# A nanobody against a Bacteroidia thioredoxin

Target, a thioredoxin from Bacteroidia: MSKRFYRIVKSGRPILVDFYADWCIPCRLMPPVLKEVKVQYKEKVRIIKVNVDHYPDIATRYHIHNIPAVLLFHDGKIKWSGVGVQKLTDISIALKEILI

Starting binder, a nanobody (VHH): QVQLQESGGGLVQPGGSLRLSCAASGSISRFNSLGWYRQDPGKGRELVALISSGGRTDYAGSVKGRFTISRDNAKNTVYLEMSSLKPEDTAVYYCNATRDRGFEYGPTFWGQGTQVTVSS

Backbone model:
């Protein structure tokens, strides 16, 4: 399962990763924001989610200590990170820097 | 195909207590997250409490210390124990369940709602 994660983030397009847990109330604010991002960017971005309780190795590797958190990957490298609830504008700025 | 059925709502006086139940038509152990939302007329649903499959919980600030979410896997039931009820707790309360599918957003299931009215 973790091998699939690394394959996804090394793909040729930007990947947004939503780090969450099933008990995390602030984390439930992220899906609507990310849906708006997907509407705006369509196939230019892929959005996935990682449950930190189910994938602790992934959370540890990327030093996810607080949730929600969002990482933006491009070609396997972290291009941007946001800790806490992110707004559409925060994510859009990060994506524009990659999608010139 | 899972159905969720809330019960236990009603009219209570301020300071009173109430226990909501949410019975599932199938095993609740299949869900990653179970929760309670509430909704005032004409407004969106507010997340009140969450419980994970491992039993960890979180609460909205407005209900922390007054409400307790719990689960009984043997009875396929989720509970919300409400105490020190206030008029602002008046709402329709909805049970919610989610199941993730790998790294993708999975399906969400809702109950029909049960009315809680806190009034003197």
């Amino acid at each position: 399962m973790s091998k699939r994660f690394y394959r996804i983030v090394k793909s040729g397009r930007p990947i947004l990763v939503d780090f969450y847990a099933d008990w995390c109330i602030p984390c439930r604010l992220m899906p609507p924001v990310l849906k708006e991002v997907k509407v705006q960017y369509k196939e230019k971005v892929r959005i996935i989610k990682v449950n930190v309780d189910h994938y602790p190795d992934i959370a540890t590797r990327y030093h996810i200590h607080n949730i929600p958190a969002v990482l933006l990957f491009h070609d396997g490298k972290i291009k941007w990170s946001g800790v806490g609830v992110q707004k559409l504008t925060d994510i859009s700025i990060a994506l524009k820097e990659i999608l010139i | 195909q899972v159905q969720l059925q809330e019960s236990g709502g009603g009219l209570v006086q301020p300071g009173g207590s109430l226990r909501l139940s949410c019975a599932a038509s199938g095993s609740i152990s299949r869900f990653n997250s179970l929760g309670w939302y509430r909704q005032d007329p004409g407004k969106g649903r507010e997340l009140v409490a969450l419980i994970s499959s491992g039993g960890r919980t979180d609460y909205a600030g407005s209900v922390k210390g007054r409400f307790t979410i719990s689960r009984d896997n043997a009875k396929n039931t989720v509970y919300l124990e409400m105490s020190s009820l206030k008029p602002e707790d008046t709402a329709v309360y909805y049970c919610n369940a989610t199941r993730d599918r790998g790294f993708e957003y999975g399906p969400t299931f809702w109950g029909q709602g049960t009315q809680v009215t806190v009034s003197s």

Residues are numbered sequentially along each chain, without an antibody numbering scheme. The site spans the target's loop at D22 and W23, helix residues including I25 and R28, and strand residues around K49. The binder's CDR1, CDR2 and framework meet the loop and nearby helix, while CDR3 reaches the strands.

All structures and changes in binding here are computed, not measured. Each variant is built from and compared with the reference, the best design so far.

## CDR2 and its neighbouring loops

Problem: Evaluate the effect of L50F+T98S on predicted affinity.

Solution: Predicted affinity decreases sharply, and the reference stands. In CDR2, L50 packs against target W23, I25 and R28, whereas F50 only grazes target D53 in a shifted pose. In CDR3, T98 skims target R28, while S98 hydrogen-bonds to target D22 and H54. Elsewhere, binder S33 loses its hydrogen bonds to target D22 and R28, and binder L47 leaves R28. The ring may fit poorly, but this variant cannot separate the swaps.

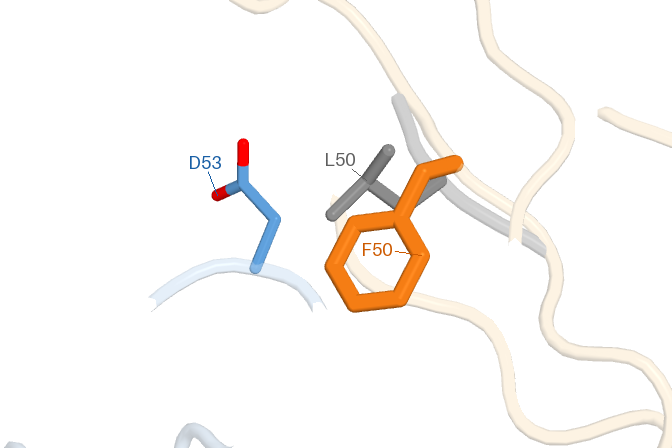
L50F near target D53, with the old binder laid onto the new pose; the old side chain is gray, the new one orange and the target blue. The close-ups each come from a single predicted structure, whose polar contacts are dashed; the text goes by what most predictions agree on, which may be fewer bonds.

Problem: If N32S+R56K were the only difference from the reference, would predicted binding remain the same?

Solution: No, it would increase, and both swaps are carried forward. In CDR1, N32 brushes target D22 and H54, and S32 brushes only D22. In CDR2, K56 packs on target W23 as arginine does, and adds a salt bridge to target D53. That pairing looks helpful, but neither swap can take the credit alone.

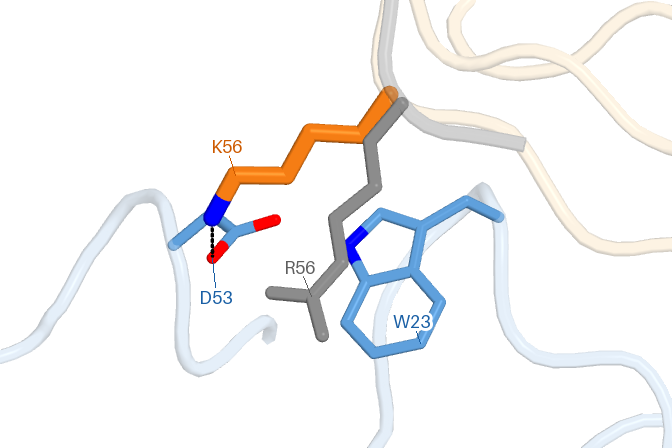
R56K with target W23 and D53.

Problem: Is Y59H a favourable change for predicted binding?

Solution: Yes, it is favourable, and this variant becomes the reference. Both rings at this CDR2 position only graze target I25, and binder F103 loses its packing on target I58. The contacts do not explain the gain.

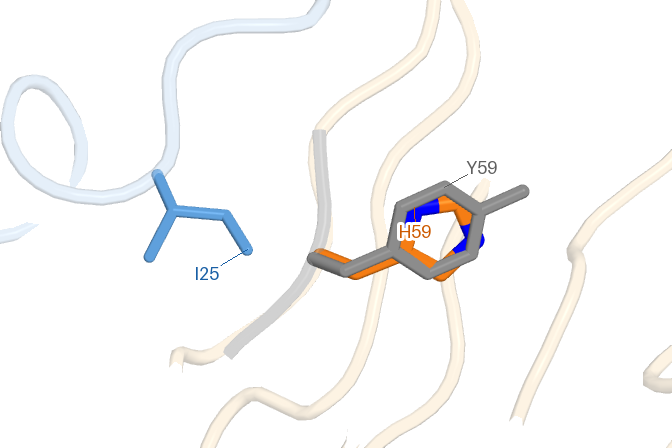
Y59H beside target I25.

Problem: Does K56P reduce the binder's predicted hold on the target?

Solution: Yes, the hold is reduced, so K56 stays. Proline still packs on target W23 but cannot form the salt bridge to target D53. It also replaces a long, flexible side chain with a ring that constrains the backbone, which may account for the loss.

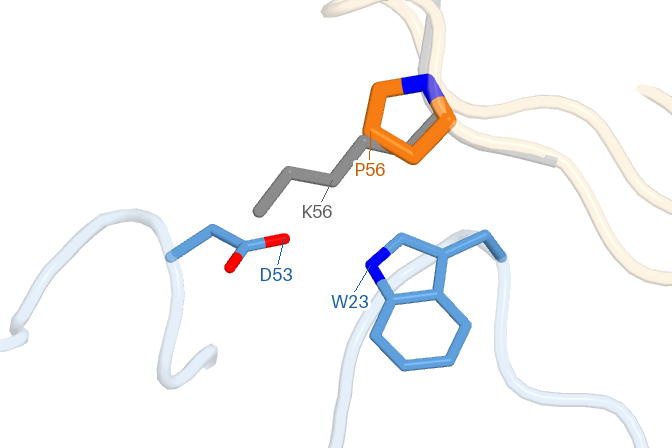
K56P with target W23 and D53.

Problem: How would you characterise the impact of S33K+L50F on the modelled bound state?

Solution: It is strongly destabilised, and both swaps are dropped. In the reference, S33 of CDR1 hydrogen-bonds to target R28 and the backbone of target D22, while L50 nestles against target W23, I25 and R28. The variant cannot be placed reliably. Both swaps add bulk, and lysine could repel R28, but their shares are unknown.

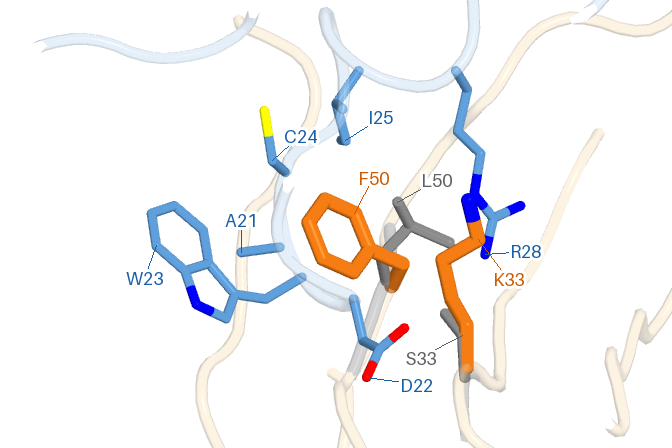
S33K+L50F laid onto the earlier design's pose, with target D22, W23, I25 and R28.

Problem: Evaluate the effect of D58G on predicted affinity.

Solution: Predicted affinity increases, and G58 joins the reference. D58 in CDR2 rests on target W23 and I25, which glycine scarcely reaches. Binder S52 also stops packing on target W23, and binder D100 on target K49. A gain despite less contact suggests that a charged side chain sits awkwardly against this hydrophobic pair, or that the spot is cramped.

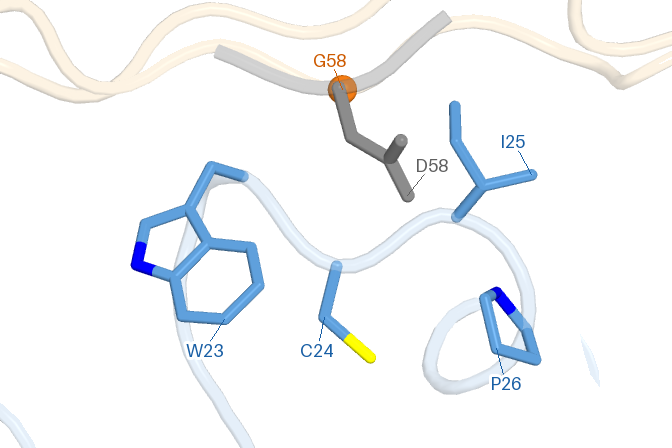
D58G beside target W23 and I25.

## CDR3 and CDR1

Problem: If T98S were the only difference from the reference, would predicted binding remain the same?

Solution: Yes, about the same, so T98 stays. Either small hydroxyl side chain just skims target R28, and the methyl group seems dispensable. This points to L50F as the likelier cause of the loss in L50F+T98S, although the reference has since changed.

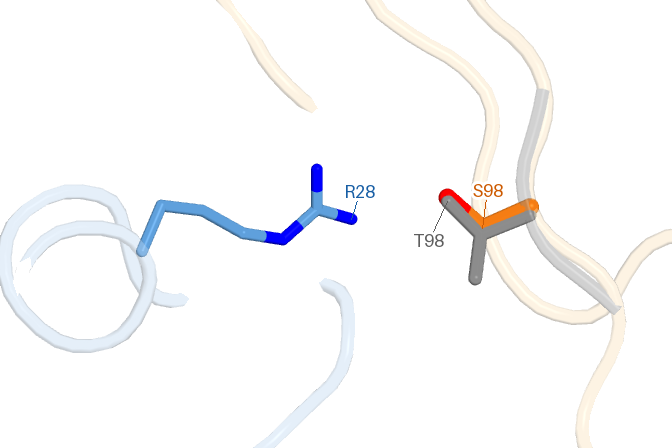
T98S near target R28.

Problem: Is Y105F expected to favour binding?

Solution: It is predicted to be neutral and is not kept. Y105 in CDR3 hydrogen-bonds to target D18 and packs on target P31 and K49. Lacking the hydroxyl, F105 lies instead against target L34, I47, I48 and K49, and binder D100 regains packing on K49. Hydrophobic contact plausibly offsets the missing bond.

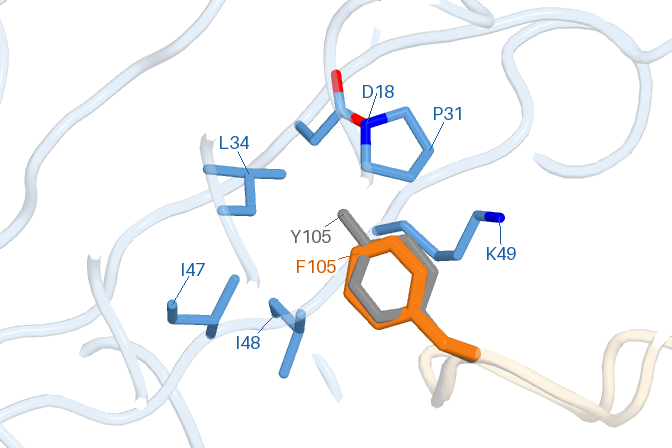
Y105F among target D18, P31, L34, I47, I48 and K49.

Problem: Does S32Y weaken the predicted hold on the target?

Solution: No, the hold is essentially unaffected, and S32 stays. Serine brushes target D22, while tyrosine finds no lasting contact, perhaps pointing into solvent. Binder S33 loses both hydrogen bonds and binder S52 its packing on D22. The contacts do not reveal why this costs so little.

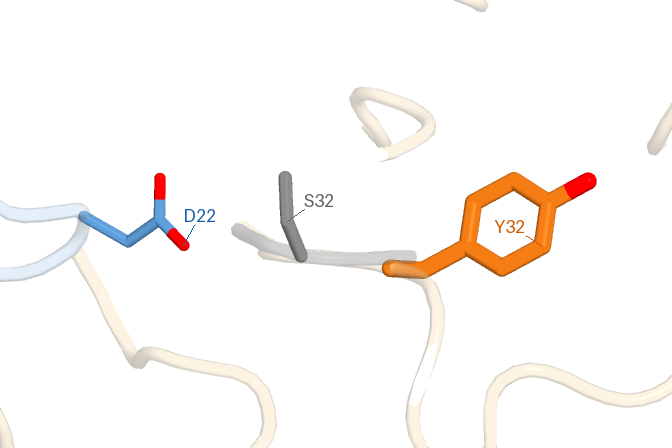
S32Y near target D22.

## CDR2 against the target's loop

Problem: How does S52V affect the modelled bound state?

Solution: It is strongly destabilised, and S52 stays. Serine sits against target D22, and with valine no trustworthy pose emerges. A hydrophobic side chain that branches next to the backbone may be a poor fit beside this acidic residue.

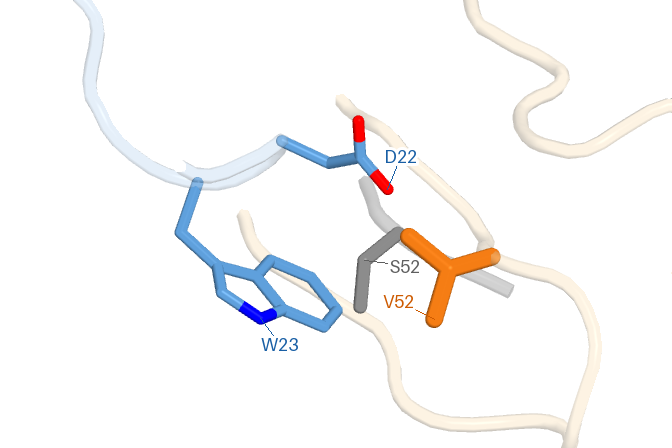
S52V with target D22 and W23.

Problem: Evaluate the effect of K56R on predicted affinity.

Solution: No effect is discernible, so K56 stays. Arginine keeps the packing on target W23 without the salt bridge to target D53. The bridge therefore seems dispensable, and its absence alone is unlikely to explain K56P. Nor can the earlier gain from N32S+R56K safely be assigned to lysine.

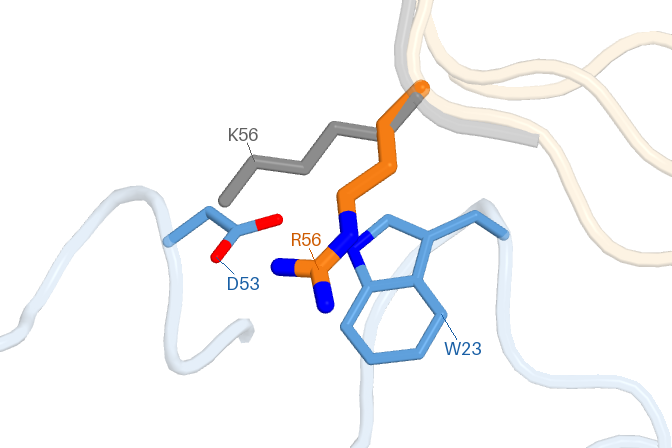
K56R with target W23 and D53.

Problem: If L50Y were the only difference from the reference, would predicted binding remain the same?

Solution: No, it would decrease greatly, and L50 stays. Leucine fits among target W23, I25 and R28, whereas tyrosine leaves the binder's placement uncertain. Together with both L50F variants, this single swap suggests a recess that suits a compact aliphatic side chain and cannot take an aromatic ring.

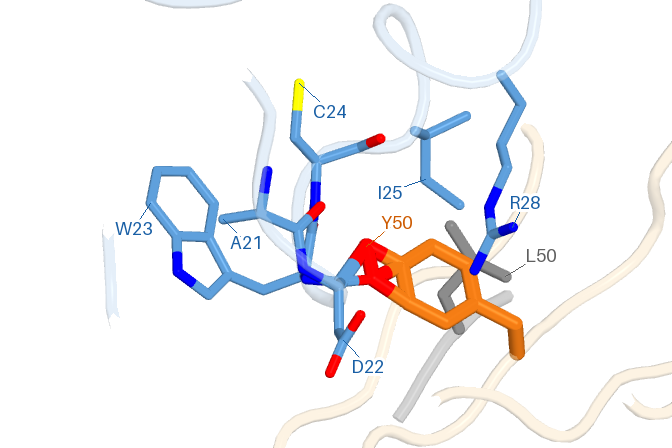
L50Y with target D22, W23, I25 and R28.

Problem: Is H59M favourable for predicted binding?

Solution: It is neither favourable nor harmful, and H59 stays. Methionine, like histidine, makes only glancing contact with target I25. A ring is apparently unnecessary here, and the advantage over tyrosine remains unexplained.

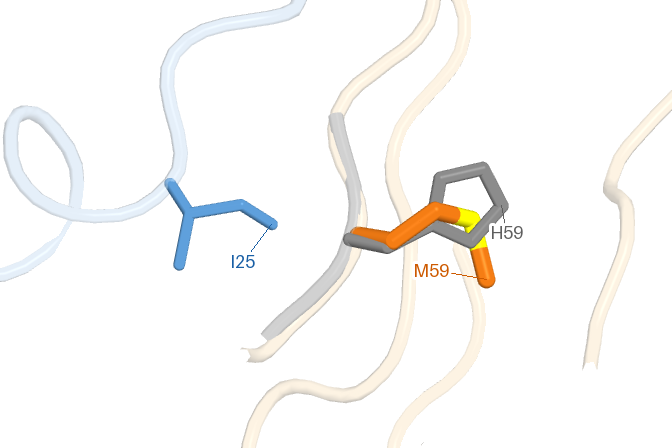
H59M beside target I25.

## The edge of CDR3 and the CDR2 surface

Problem: Does E104Q loosen the predicted hold on the target?

Solution: No, the hold is about the same, and E104 stays. This CDR3 glutamate forms salt bridges with target R4 and R46. Uncharged glutamine gives up both and only grazes target K49, while binder D100 gains packing on K49. The bridges may be worth little because water competes for their charges.

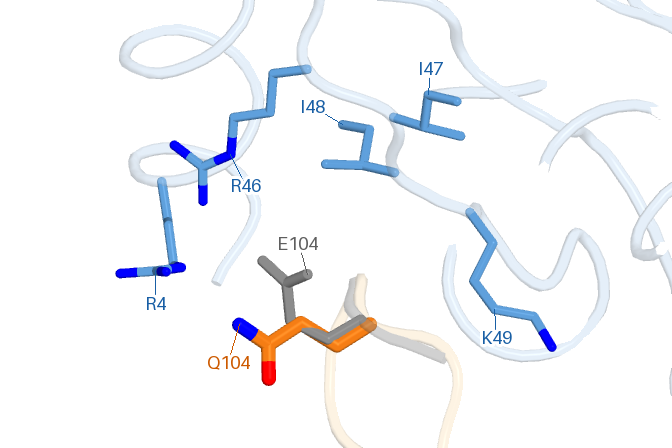
E104Q with target R4, R46 and K49.

Problem: How would you characterise the impact of T57I on the modelled bound state?

Solution: It is essentially unaltered, so T57 stays. Both residues at this CDR2 position scarcely reach target W23, so isoleucine's extra hydrophobic surface probably has little to pack against.

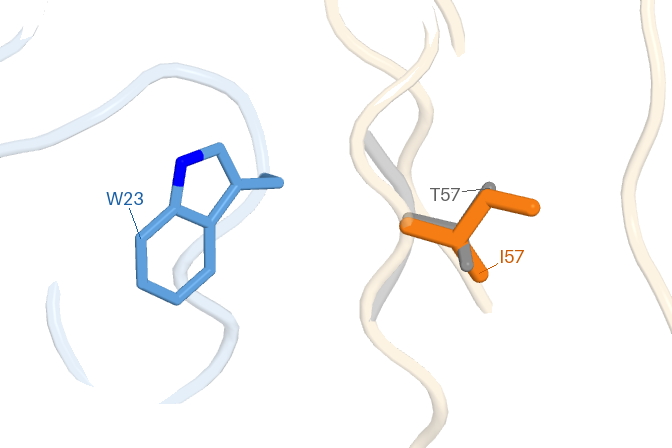
T57I near target W23.

Problem: Evaluate the effect of S52N on predicted affinity.

Solution: There is no clear effect, and S52 stays. Asparagine keeps serine's contact with target D22 and adds packing on target W23, while binder K56 loses its bridge to target D53. Since asparagine is also larger than serine, valine's trouble probably lies in its shape or lack of polarity.

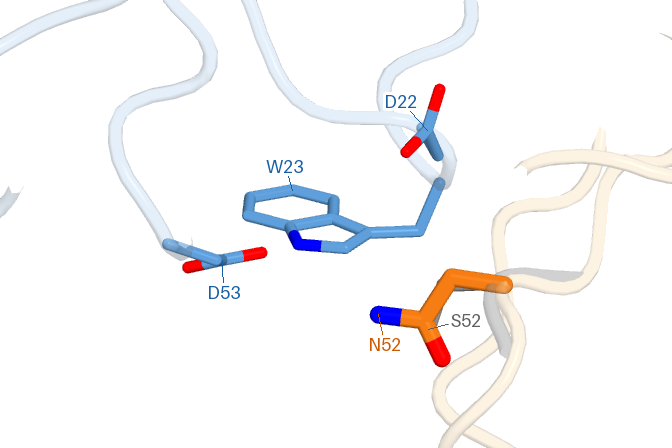
S52N with target D22, W23 and D53.

Problem: If I51V were the only difference from the reference, would predicted binding remain the same?

Solution: Yes, roughly, so I51 stays. Both side chains at this CDR2 position have marginal contact with target D22, although binder S52 regains packing on target W23. Trimming one carbon from a similar hydrophobic residue seems to matter little.

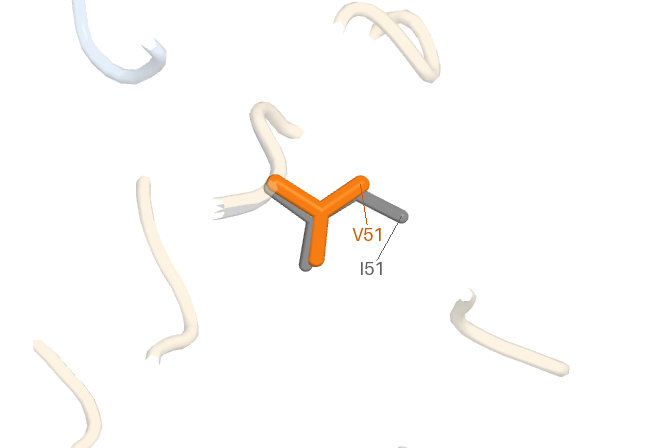
I51V, with no target residue close enough to be drawn.

Problem: Is G58F a favourable change for predicted binding?

Solution: No, it is strongly unfavourable, and G58 stays. Glycine lies just within reach of target W23 and I25, while phenylalanine yields no dependable pose. Although these neighbours are hydrophobic, there is probably no room for a ring, consistent with the gain on removing aspartate.

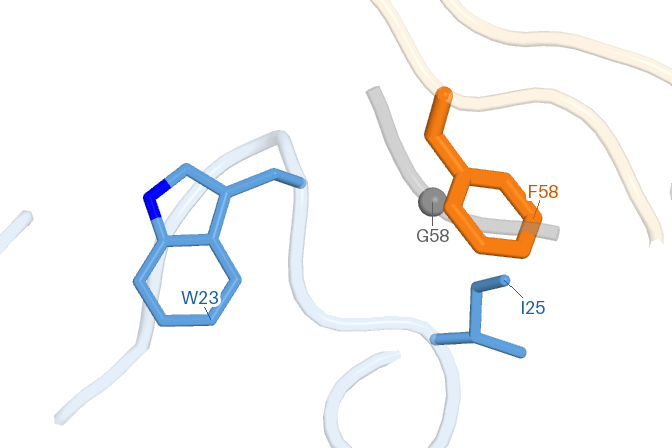
G58F beside target W23 and I25.

## What this target wants

The best design carries N32S+R56K+D58G+Y59H. It is predicted to bind far better than the starting nanobody, with a confidently modelled interface.

Final sequence: QVQLQESGGGLVQPGGSLRLSCAASGSISRFSSLGWYRQDPGKGRELVALISSGGKTGHAGSVKGRFTISRDNAKNTVYLEMSSLKPEDTAVYYCNATRDRGFEYGPTFWGQGTQVTVSS

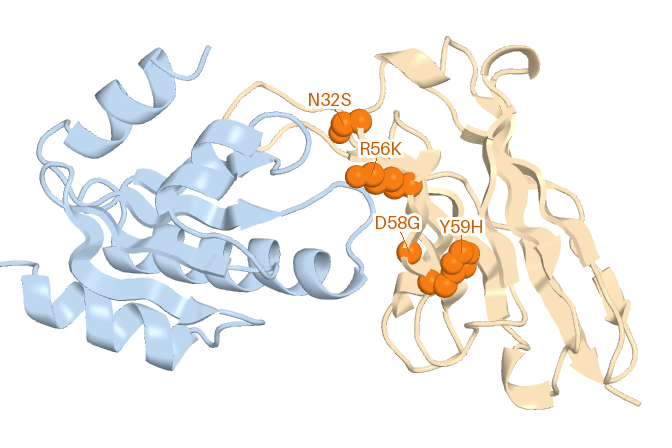
The final complex, with the target pale blue, the binder pale orange and the side chains that differ from the start as orange spheres.

The predictions favour a close, uncrowded fit between CDR2 and target D22, W23, I25 and R28. On the binder, that means leucine at 50, a small polar residue such as serine or asparagine at 52, lysine or arginine at 56, and glycine at 58. Histidine or methionine does well at 59.

The modelled interface also rests on binder S33 and Y37 hydrogen-bonding to target R28, binder L47 packing on target I25 and R28, and binder D100 pairing with target K49. Binder F103 packs among target R4, F5, I48, V50, Y55 and I58, and shares a backbone hydrogen bond with K49. None of these is swapped alone, so their side-chain needs remain untested.

Binder position 105 accepts either tyrosine or phenylalanine, and positions 32, 51, 57, 98 and 104 tolerate the swaps tried. The predictions argue against aromatic rings at 50 or 58, valine at 52 and proline at 56, and against assuming that more contacts or salt bridges make a better binder.